Tuning an antibody Fv against a mycobacterial DUF3562 protein

The surface this antibody covered on its target, a DUF3562 domain-containing protein from Mycobacteriaceae, was a phenylalanine-rich helical patch edged by charged residues and a short loop. All structures and shifts in binding described here came from computation, with nothing measured.

Target: MIELSEQQIIDQLAQRLADAHVSVAPDRVAAVVHQEYSRFTGSPIRDFVPLFVERNARAELSRLGC

Starting Fv: VH: EVQLVQSGAEVKKPGSSVKVSCKASGYTFSDYITSWVRQAPGQGLEWMGEIFALFDKAYYAQKFQGRVTITADESTSTAYMELSSLRSEDTAVYYCARWDDLTGSYDYWGQGTLVTVSS VL: NFMLTQPHSVSESPGKTVTISCTRSSGSIGDSEVQWYQQRPGSAPTTVIYRDDERPSGVPDRFSGSIDSSSNSASLTISGLKTEDEADYYCQSSDRDNSSYVFGGGTKLTVL

In silico complex, binder last:
């Protein structure tokens, strides 16, 4: 079993959220996820980054899908 | 309203340990990182370590590795910092602070706990 | 870890402008975002700038932050100084390589 890189985990998150948020264009979902991810570039503790990115992206996507 | 309320001041002898508590209210404790930062009298701020209660996982500054233990109790929304083998230079105010990942900053701080180490 | 170096003290008259520097000793200042905290005597710190140049709600727009890549530093600028601005100011950044948070040494601002 191959362990995914941090970037690969974020890319898979973007795809999963695009599939779940059909009212938002997939490219826009990807942009939201990568914008949230970019906020963590300098963050020192990496273990939690994908969880925070998903949480923050879901909140922004809910605002957009209104 | 977000609050972090810390345990009261302590006077300790060299070589002993101290455990400071930080009770969170007004937010979901497990959603945030809680950090411990100390300040010796007349000195600056010094990061000691942090815990993310959701994973029950703590990280420590290298300077304190082996002397500090940071824990959390989700059922009481309380973080703890224990510093062992106390020396006089450990006399400081110890703060807990919430790290807000949206702003990338410490947005709420406890009131501080003075720990005095003297013989 | 890198260090963040601040002047020990700065002073300026009410109504004037002051700039507090925060110089990173190794690596690039742009590798991580810089926060600024204000600490009045006997109180816990409060955030005045986050993400280099953003202000929390309730912080006056006379507080501003900036980054200077050529001097490898961040700056906190306070215009229209008021006596209530007299406090200690700390910059803070993150050291991803050492999994740690770094505070500057602090600057005592005196408003004369």
């Amino acid at each position: 079993m191959i362990e995914l890189s941090e970037q690969q985990i974020i890319d898979q998150l973007a795809q999963r959220l695009a599939d779940a948020h059909v009212s938002v264009a997939p490219d826009r979902v990807a942009a939201v996820v990568h914008q949230e991810y970019s906020r963590f570039t300098g963050s020192p503790i990496r273990d939690f980054v994908p969880l925070f990115v998903e949480r923050n992206a879901r909140a922004e996507l809910s605002r957009l899908g209104c | 309203e977000v609050q972090l309320v810390q345990s009261g001041a302590e006077v300790k002898k060299p070589g002993s340990s101290v455990k400071v508590s930080c009770k969170a209210s007004g937010y979901t404790f497990s959603d945030y990182i809680t950090s411990w930062v100390r300040q010796a009298p007349g000195q600056g701020l010094e990061w000691m370590g942090e815990i993310f209660a959701l994973f029950d996982k703590a990280y420590y500054a290298q300077k304190f590795q082996g002397r500090v233990t940071i824990t959390a109790d989700e059922s009481t929304s309380t973080a703890y910092m224990e510093l062992s083998s106390l020396r006089s230079e450990d006399t400081a105010v110890y703060y807990c602070a919430r790290w807000d990942d949206l702003t990338g900053s410490y947005d709420y701080w406890g009131q501080g706990t003075l720990v005095t180490v003297s013989s | 870890n890198f260090m963040l170096t601040q002047p020990h003290s700065v002073s300026e008259s009410p109504g004037k402008t002051v700039t507090i520097s925060c110089t990173r000793s190794s690596g690039s200042i742009g590798d991580s975002e810089v926060q600024w905290y204000q600490q009045r005597p006997g109180s816990a710190p409060t955030t005045v700038i986050y993400r280099d140049d953003e202000r929390p709600s309730g912080v006056p727009d006379r507080f501003s932050g900036s980054i200077d890549s050529s001097s490898n530093s961040a700056s906190l600028t306070i215009s229209g100084l008021k006596t209530e601005d007299e406090a200690d100011y700390y910059c803070q950044s993150s050291d991803r390589d050492n999994s740690s948070y770094v505070f500057g040494g602090g600057t005592k601002l005196t408003v004369l």

Numbering is sequential along each chain and follows no antibody scheme. At the start, VH covered target F40, F48, L51 and F52, while VL lay along target R39 and the loop around target P44.

The first mutant, VH L102N, replaced a CDR-H3 leucine that rested against target N56. All told, it was predicted to bind far more weakly than the start. No reliable pose emerged, so the cause was unclear, though asparagine may have been too short to make useful polar contacts in place of the leucine's packing.

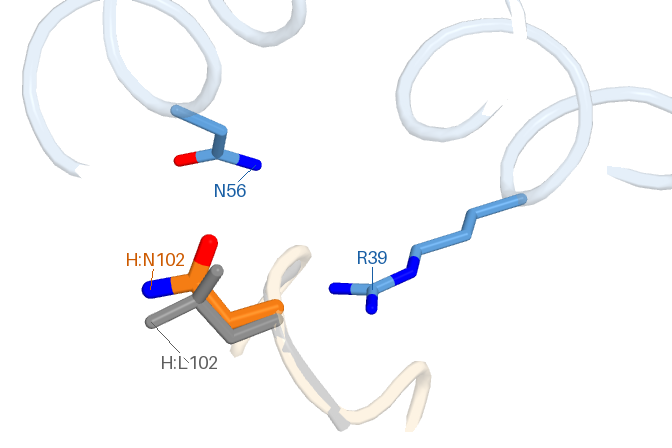
VH L102N overlaid on the earlier pose, with the old side chain gray, the new one orange, and target R39 and N56 blue. These views use one predicted model apiece and draw its polar contacts as dashes; the discussion ignores those that don't recur across predictions.

Next came VH D101T, VL D31T and VL S94R together. VH D101 had touched target F40 and F52, formed a salt bridge with target R55 and hydrogen-bonded to target N56. VL D31 had grazed target G42, and VL S94 had leaned on target P44. As modeled, the trio appeared to impair binding severely, and its placement was uncertain. Losing the salt bridge was a plausible cause, but no change was tested alone.

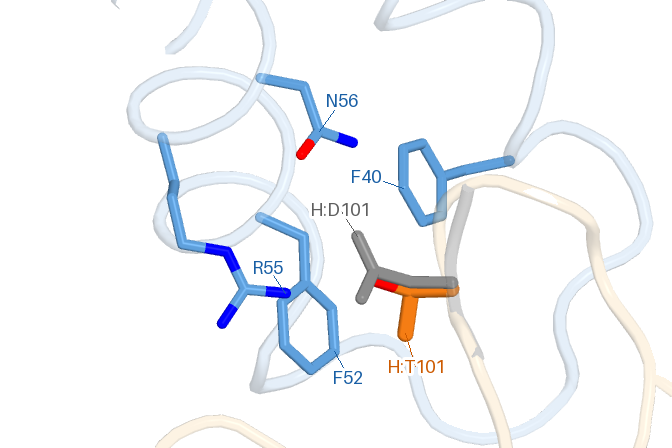
VH D101T overlaid on the earlier pose, beside target F40, F52, R55 and N56.

VH Y59D changed a CDR-H2 tyrosine that lay against target I45 and F48 and hydrogen-bonded to target D47. With it in place, predicted binding was far worse than for the running best. The complex could not be modeled with confidence, but a carboxylate beside target D47 would probably have been repelled.

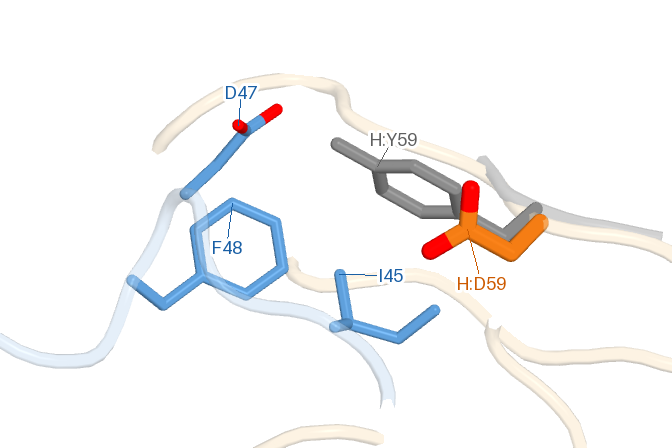
VH Y59D superimposed on the earlier pose, near target I45, D47 and F48.

VL S94G removed the CDR-L3 side chain that met target P44. All told, this mutant was predicted to bind more strongly, and it became the running best. The glycine only brushed the proline, but VH W99 now reached target F52 and VL S32 settled against target G42. Glycine may have let the loop adjust so that the Fv seated more closely.

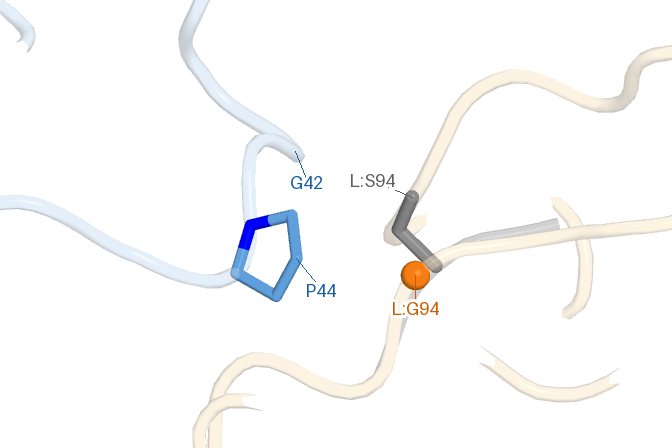
VL S94G with target G42 and P44.

VH Y59F removed the hydroxyl that bonded to target D47 from the ring lying on target I45 and F48. In the model, this appeared to weaken binding greatly. The ring still touched all three residues, but the hydrogen bond was gone, VH W99 left target F52, and VH L102 left target N56. A wholly nonpolar group may have been a poor neighbor for the target's aspartate.

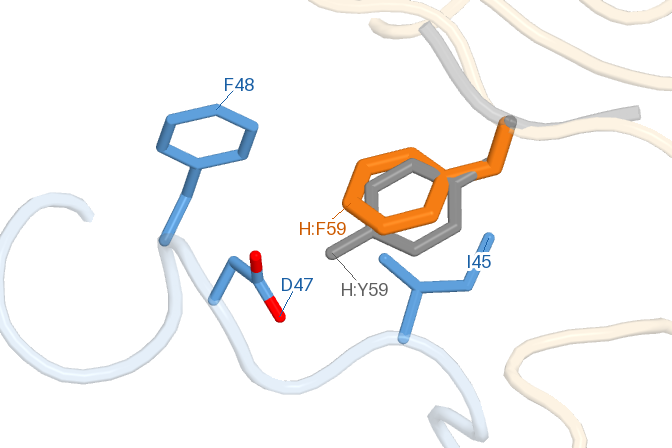
VH Y59F with target I45, D47 and F48.

Another mutant combined VH F55A, VH D101E and VL S100G. VH F55 had covered target F48 and L51, VH D101 had linked target R55 and N56, and VL S100 had skimmed target P44. With these in place, the target was predicted to be engaged far worse than by the running best. The alanine no longer reached target L51, and the glutamate kept the salt bridge but lost the bond to target N56, which VH L102 also released. A new salt bridge from VH K57 to target D47 apparently did not compensate, though the blame could not be pinned on one change.

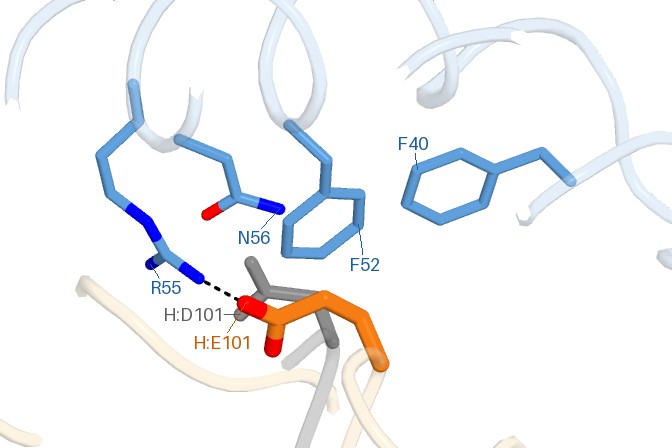
VH D101E with target F40, F52, R55 and N56.

VL G94A added a methyl group to the glycine that lightly touched target P44. All told, the mutant was expected to bind far more weakly, and it gave no dependable pose. Size alone could not explain this, since the larger serine had been accommodated. Perhaps the site needed either glycine's backbone freedom or serine's hydroxyl.

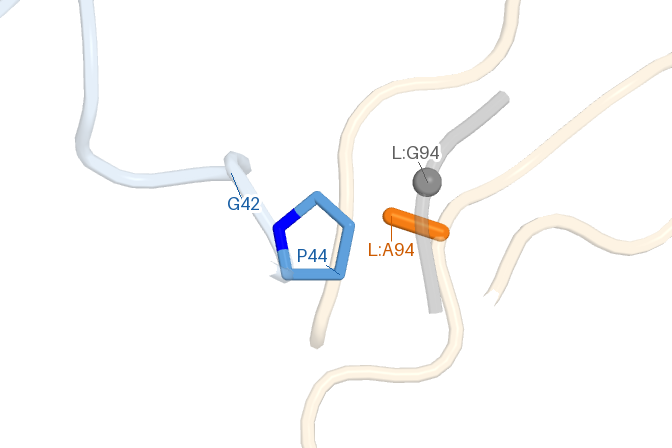
VL G94A with target G42 and P44.

VH G104L put a side chain on a CDR-H3 position that had no consistent contact with the target. When modeled, it appeared to enhance binding, and it joined VL S94G in the running best. The leucine packed against target F40, while VH D101 and VH L102 gained backbone hydrogen bonds to target R39. It likely filled unused hydrophobic space and steadied the loop.

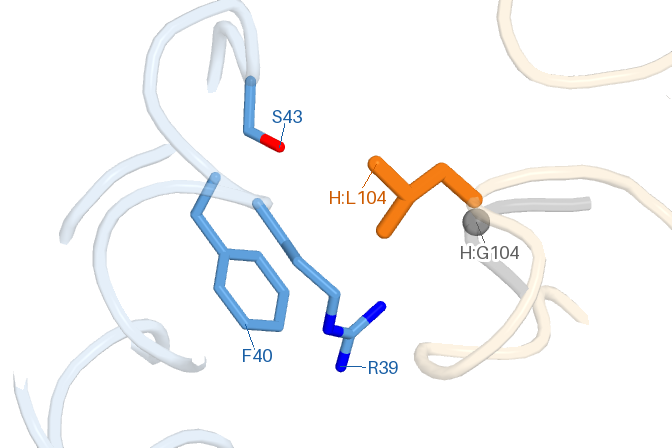
VH G104L with target R39, F40 and S43.

VH F55Y added a hydroxyl to the ring covering target F48 and L51. With tyrosine in place, the target was predicted to be engaged about as well as by the running best, so phenylalanine stayed. Both contacts persisted, suggesting that the hydroxyl was tolerated but added little.

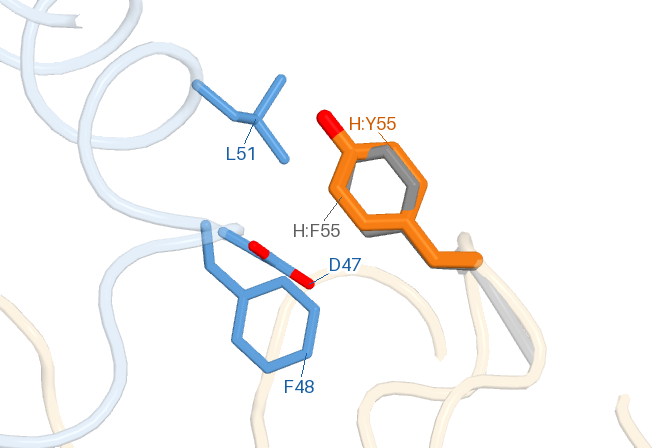
VH F55Y with target D47, F48 and L51.

VL R96E reversed the charge of a CDR-L3 arginine that hydrogen-bonded to the backbone of target T41 and touched target P44 and the likewise positive R46. All told, the mutant was computed to bind more weakly. Glutamate kept only the proline contact, and VL S32 stopped packing against target G42. Donating a hydrogen bond to the target's backbone, which a carboxylate cannot do, probably mattered more than relieving the repulsion.

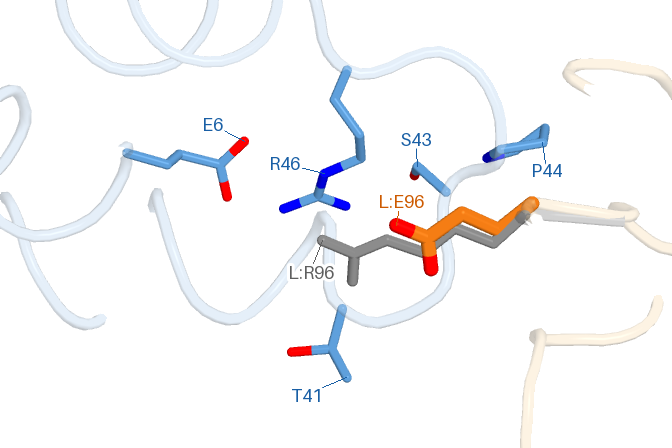
VL R96E with target T41, P44 and R46.

VL D95V, VL R96W and VL S100Y changed CDR-L3 together. The aspartate and serine had made glancing contact with target P44, and the arginine had held the backbone of target T41. The modeled combination appeared to impair binding badly and left no trustworthy pose. So much hydrophobic bulk may have crowded the target's loop, but the individual effects could not be separated.

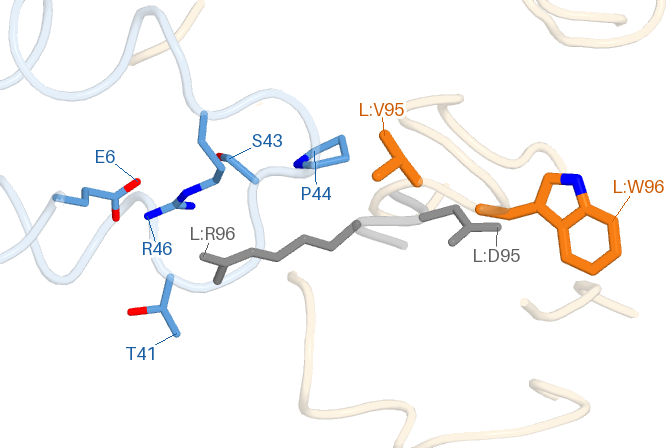
VL R96W and VL D95V overlaid on the earlier pose, near target T41, P44 and R46.

VH F52P replaced a CDR-H2 ring nestled among target F48, L51 and F52. With proline in place, predicted binding fell far below that of the running best. No convincing pose was found, but proline presumably gave up central hydrophobic packing and may also have distorted the loop.

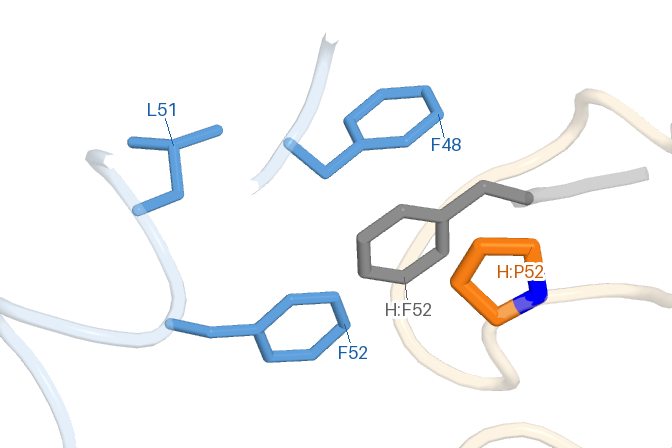
VH F52P with target F48, L51 and F52.

VH E50F exchanged a glutamate lying against target I45 for an aromatic ring. All told, this mutant was predicted to bind more weakly. The ring touched both target I45 and F48, but VH W47 lost its contact with target I45, and VH D101 lost its hydrogen bonds to target R39 and N56. The extra bulk seemed to gain local packing at the price of the wider fit.

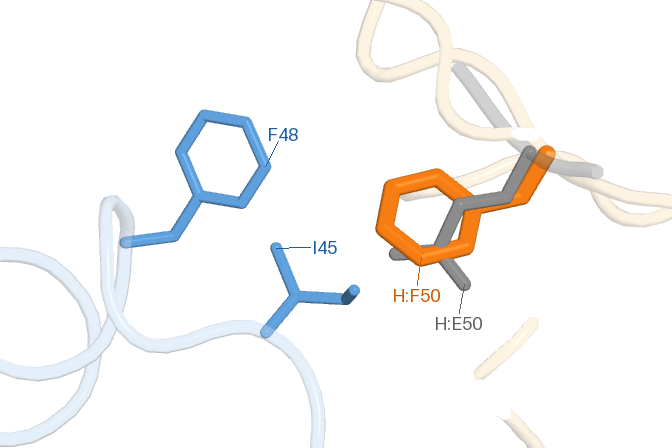
VH E50F with target I45 and F48.

VH K57R, VH L104I and VL S100G came as a set. The lysine had rested on target F48, the leucine on target F40, and the serine at the edge of target P44. As modeled, the set appeared to reduce binding. Those contacts survived and the arginine added a salt bridge to target D47, but VH D101 lost its backbone bond to target R39. The beta-branched isoleucine might have nudged CDR-H3, although it was not tested separately.

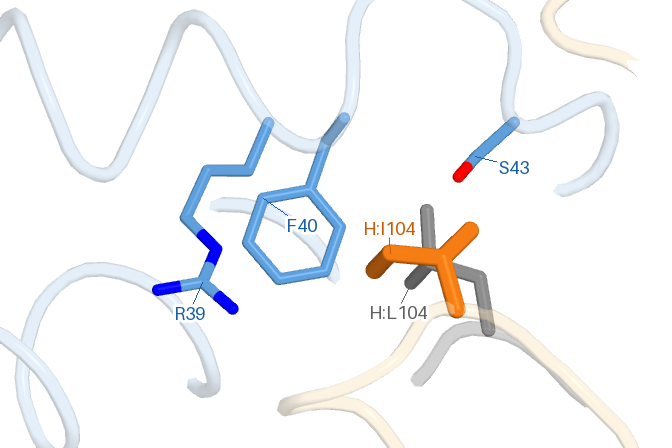
VH L104I with target R39, F40 and S43.

VH Y59N put a small amide in place of the tyrosine that contacted target I45, D47 and F48. With it in place, predicted binding roughly matched the running best, which was kept. Asparagine touched only target I45, so the contacts did not explain the tolerance. Given how aspartate and phenylalanine had fared, being polar yet uncharged may have mattered more than the bond to target D47 itself, though those mutants were made in earlier backgrounds.

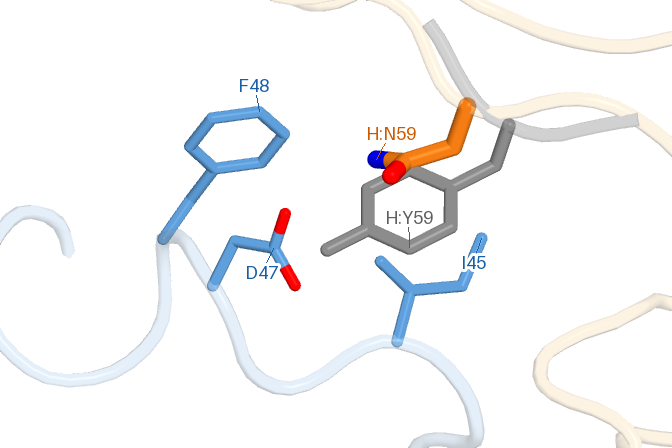
VH Y59N with target I45, D47 and F48.

A further mutant combined VH F55V, VH L102Q and VL R96K. VH F55 had covered target F48 and L51, VH L102 had made a backbone bond to target R39, and VL R96 had bonded to target T41 while sitting near target R46. All told, it was predicted to bind more strongly, and all three changes were kept. Valine preserved both hydrophobic contacts. Glutamine retained the backbone bond and added a hydrogen bond to target N56, perhaps reaching where the shorter asparagine could not. Lysine still bonded to target T41 and lay against target G42 and P44, away from target R46. VL R51 stopped packing against target R39. The added bond and reduced repulsion were plausible gains, but the credit belonged to the group.

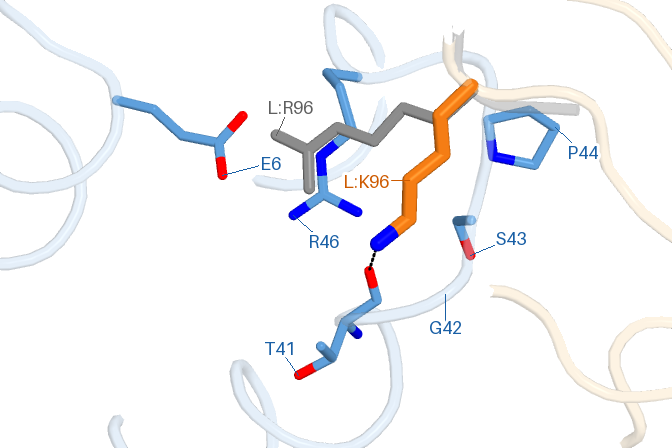
VL R96K with target T41, G42, P44 and R46.

The best design overall therefore carried VH F55V, L102Q and G104L with VL S94G and R96K. It was predicted to bind far better than the start, with a confidently modeled interface.

Final Fv: VH: EVQLVQSGAEVKKPGSSVKVSCKASGYTFSDYITSWVRQAPGQGLEWMGEIFALVDKAYYAQKFQGRVTITADESTSTAYMELSSLRSEDTAVYYCARWDDQTLSYDYWGQGTLVTVSS VL: NFMLTQPHSVSESPGKTVTISCTRSSGSIGDSEVQWYQQRPGSAPTTVIYRDDERPSGVPDRFSGSIDSSSNSASLTISGLKTEDEADYYCQSGDKDNSSYVFGGGTKLTVL

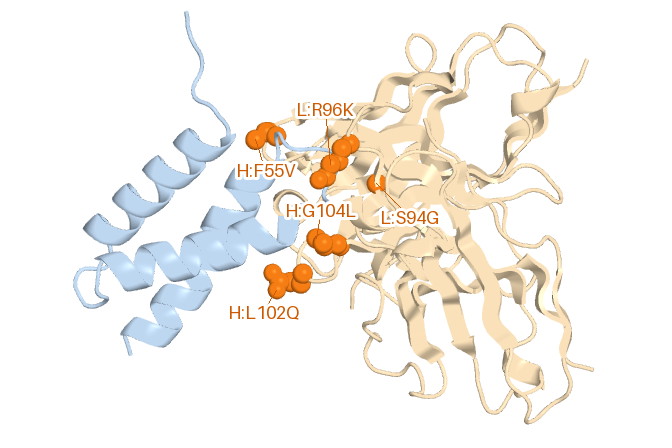
The final complex, with the target pale blue, the binder pale orange and the side chains that differ from the start as orange spheres.

For this target, the predictions favored a hydrophobic center, with VH I33, F52 and W99 on the patch formed by target F48, L51 and F52, a side chain at VH 55 large enough to reach target L51, and leucine at VH 104 against target F40. Around it they favored well-placed polar groups: aspartate at VH 101 for target R55 and N56, glutamine at VH 102 as part of the best combination, and an uncharged polar residue at VH 59. Along the target's loop they preferred glycine at VL 94 and a long hydrogen-bond donor such as lysine at VL 96. They disfavored acids at VH 59 or VL 96, phenylalanine at VH 50 or 59, proline at VH 52, asparagine at VH 102, alanine at VL 94, and several bulky hydrophobic residues added to CDR-L3 at once.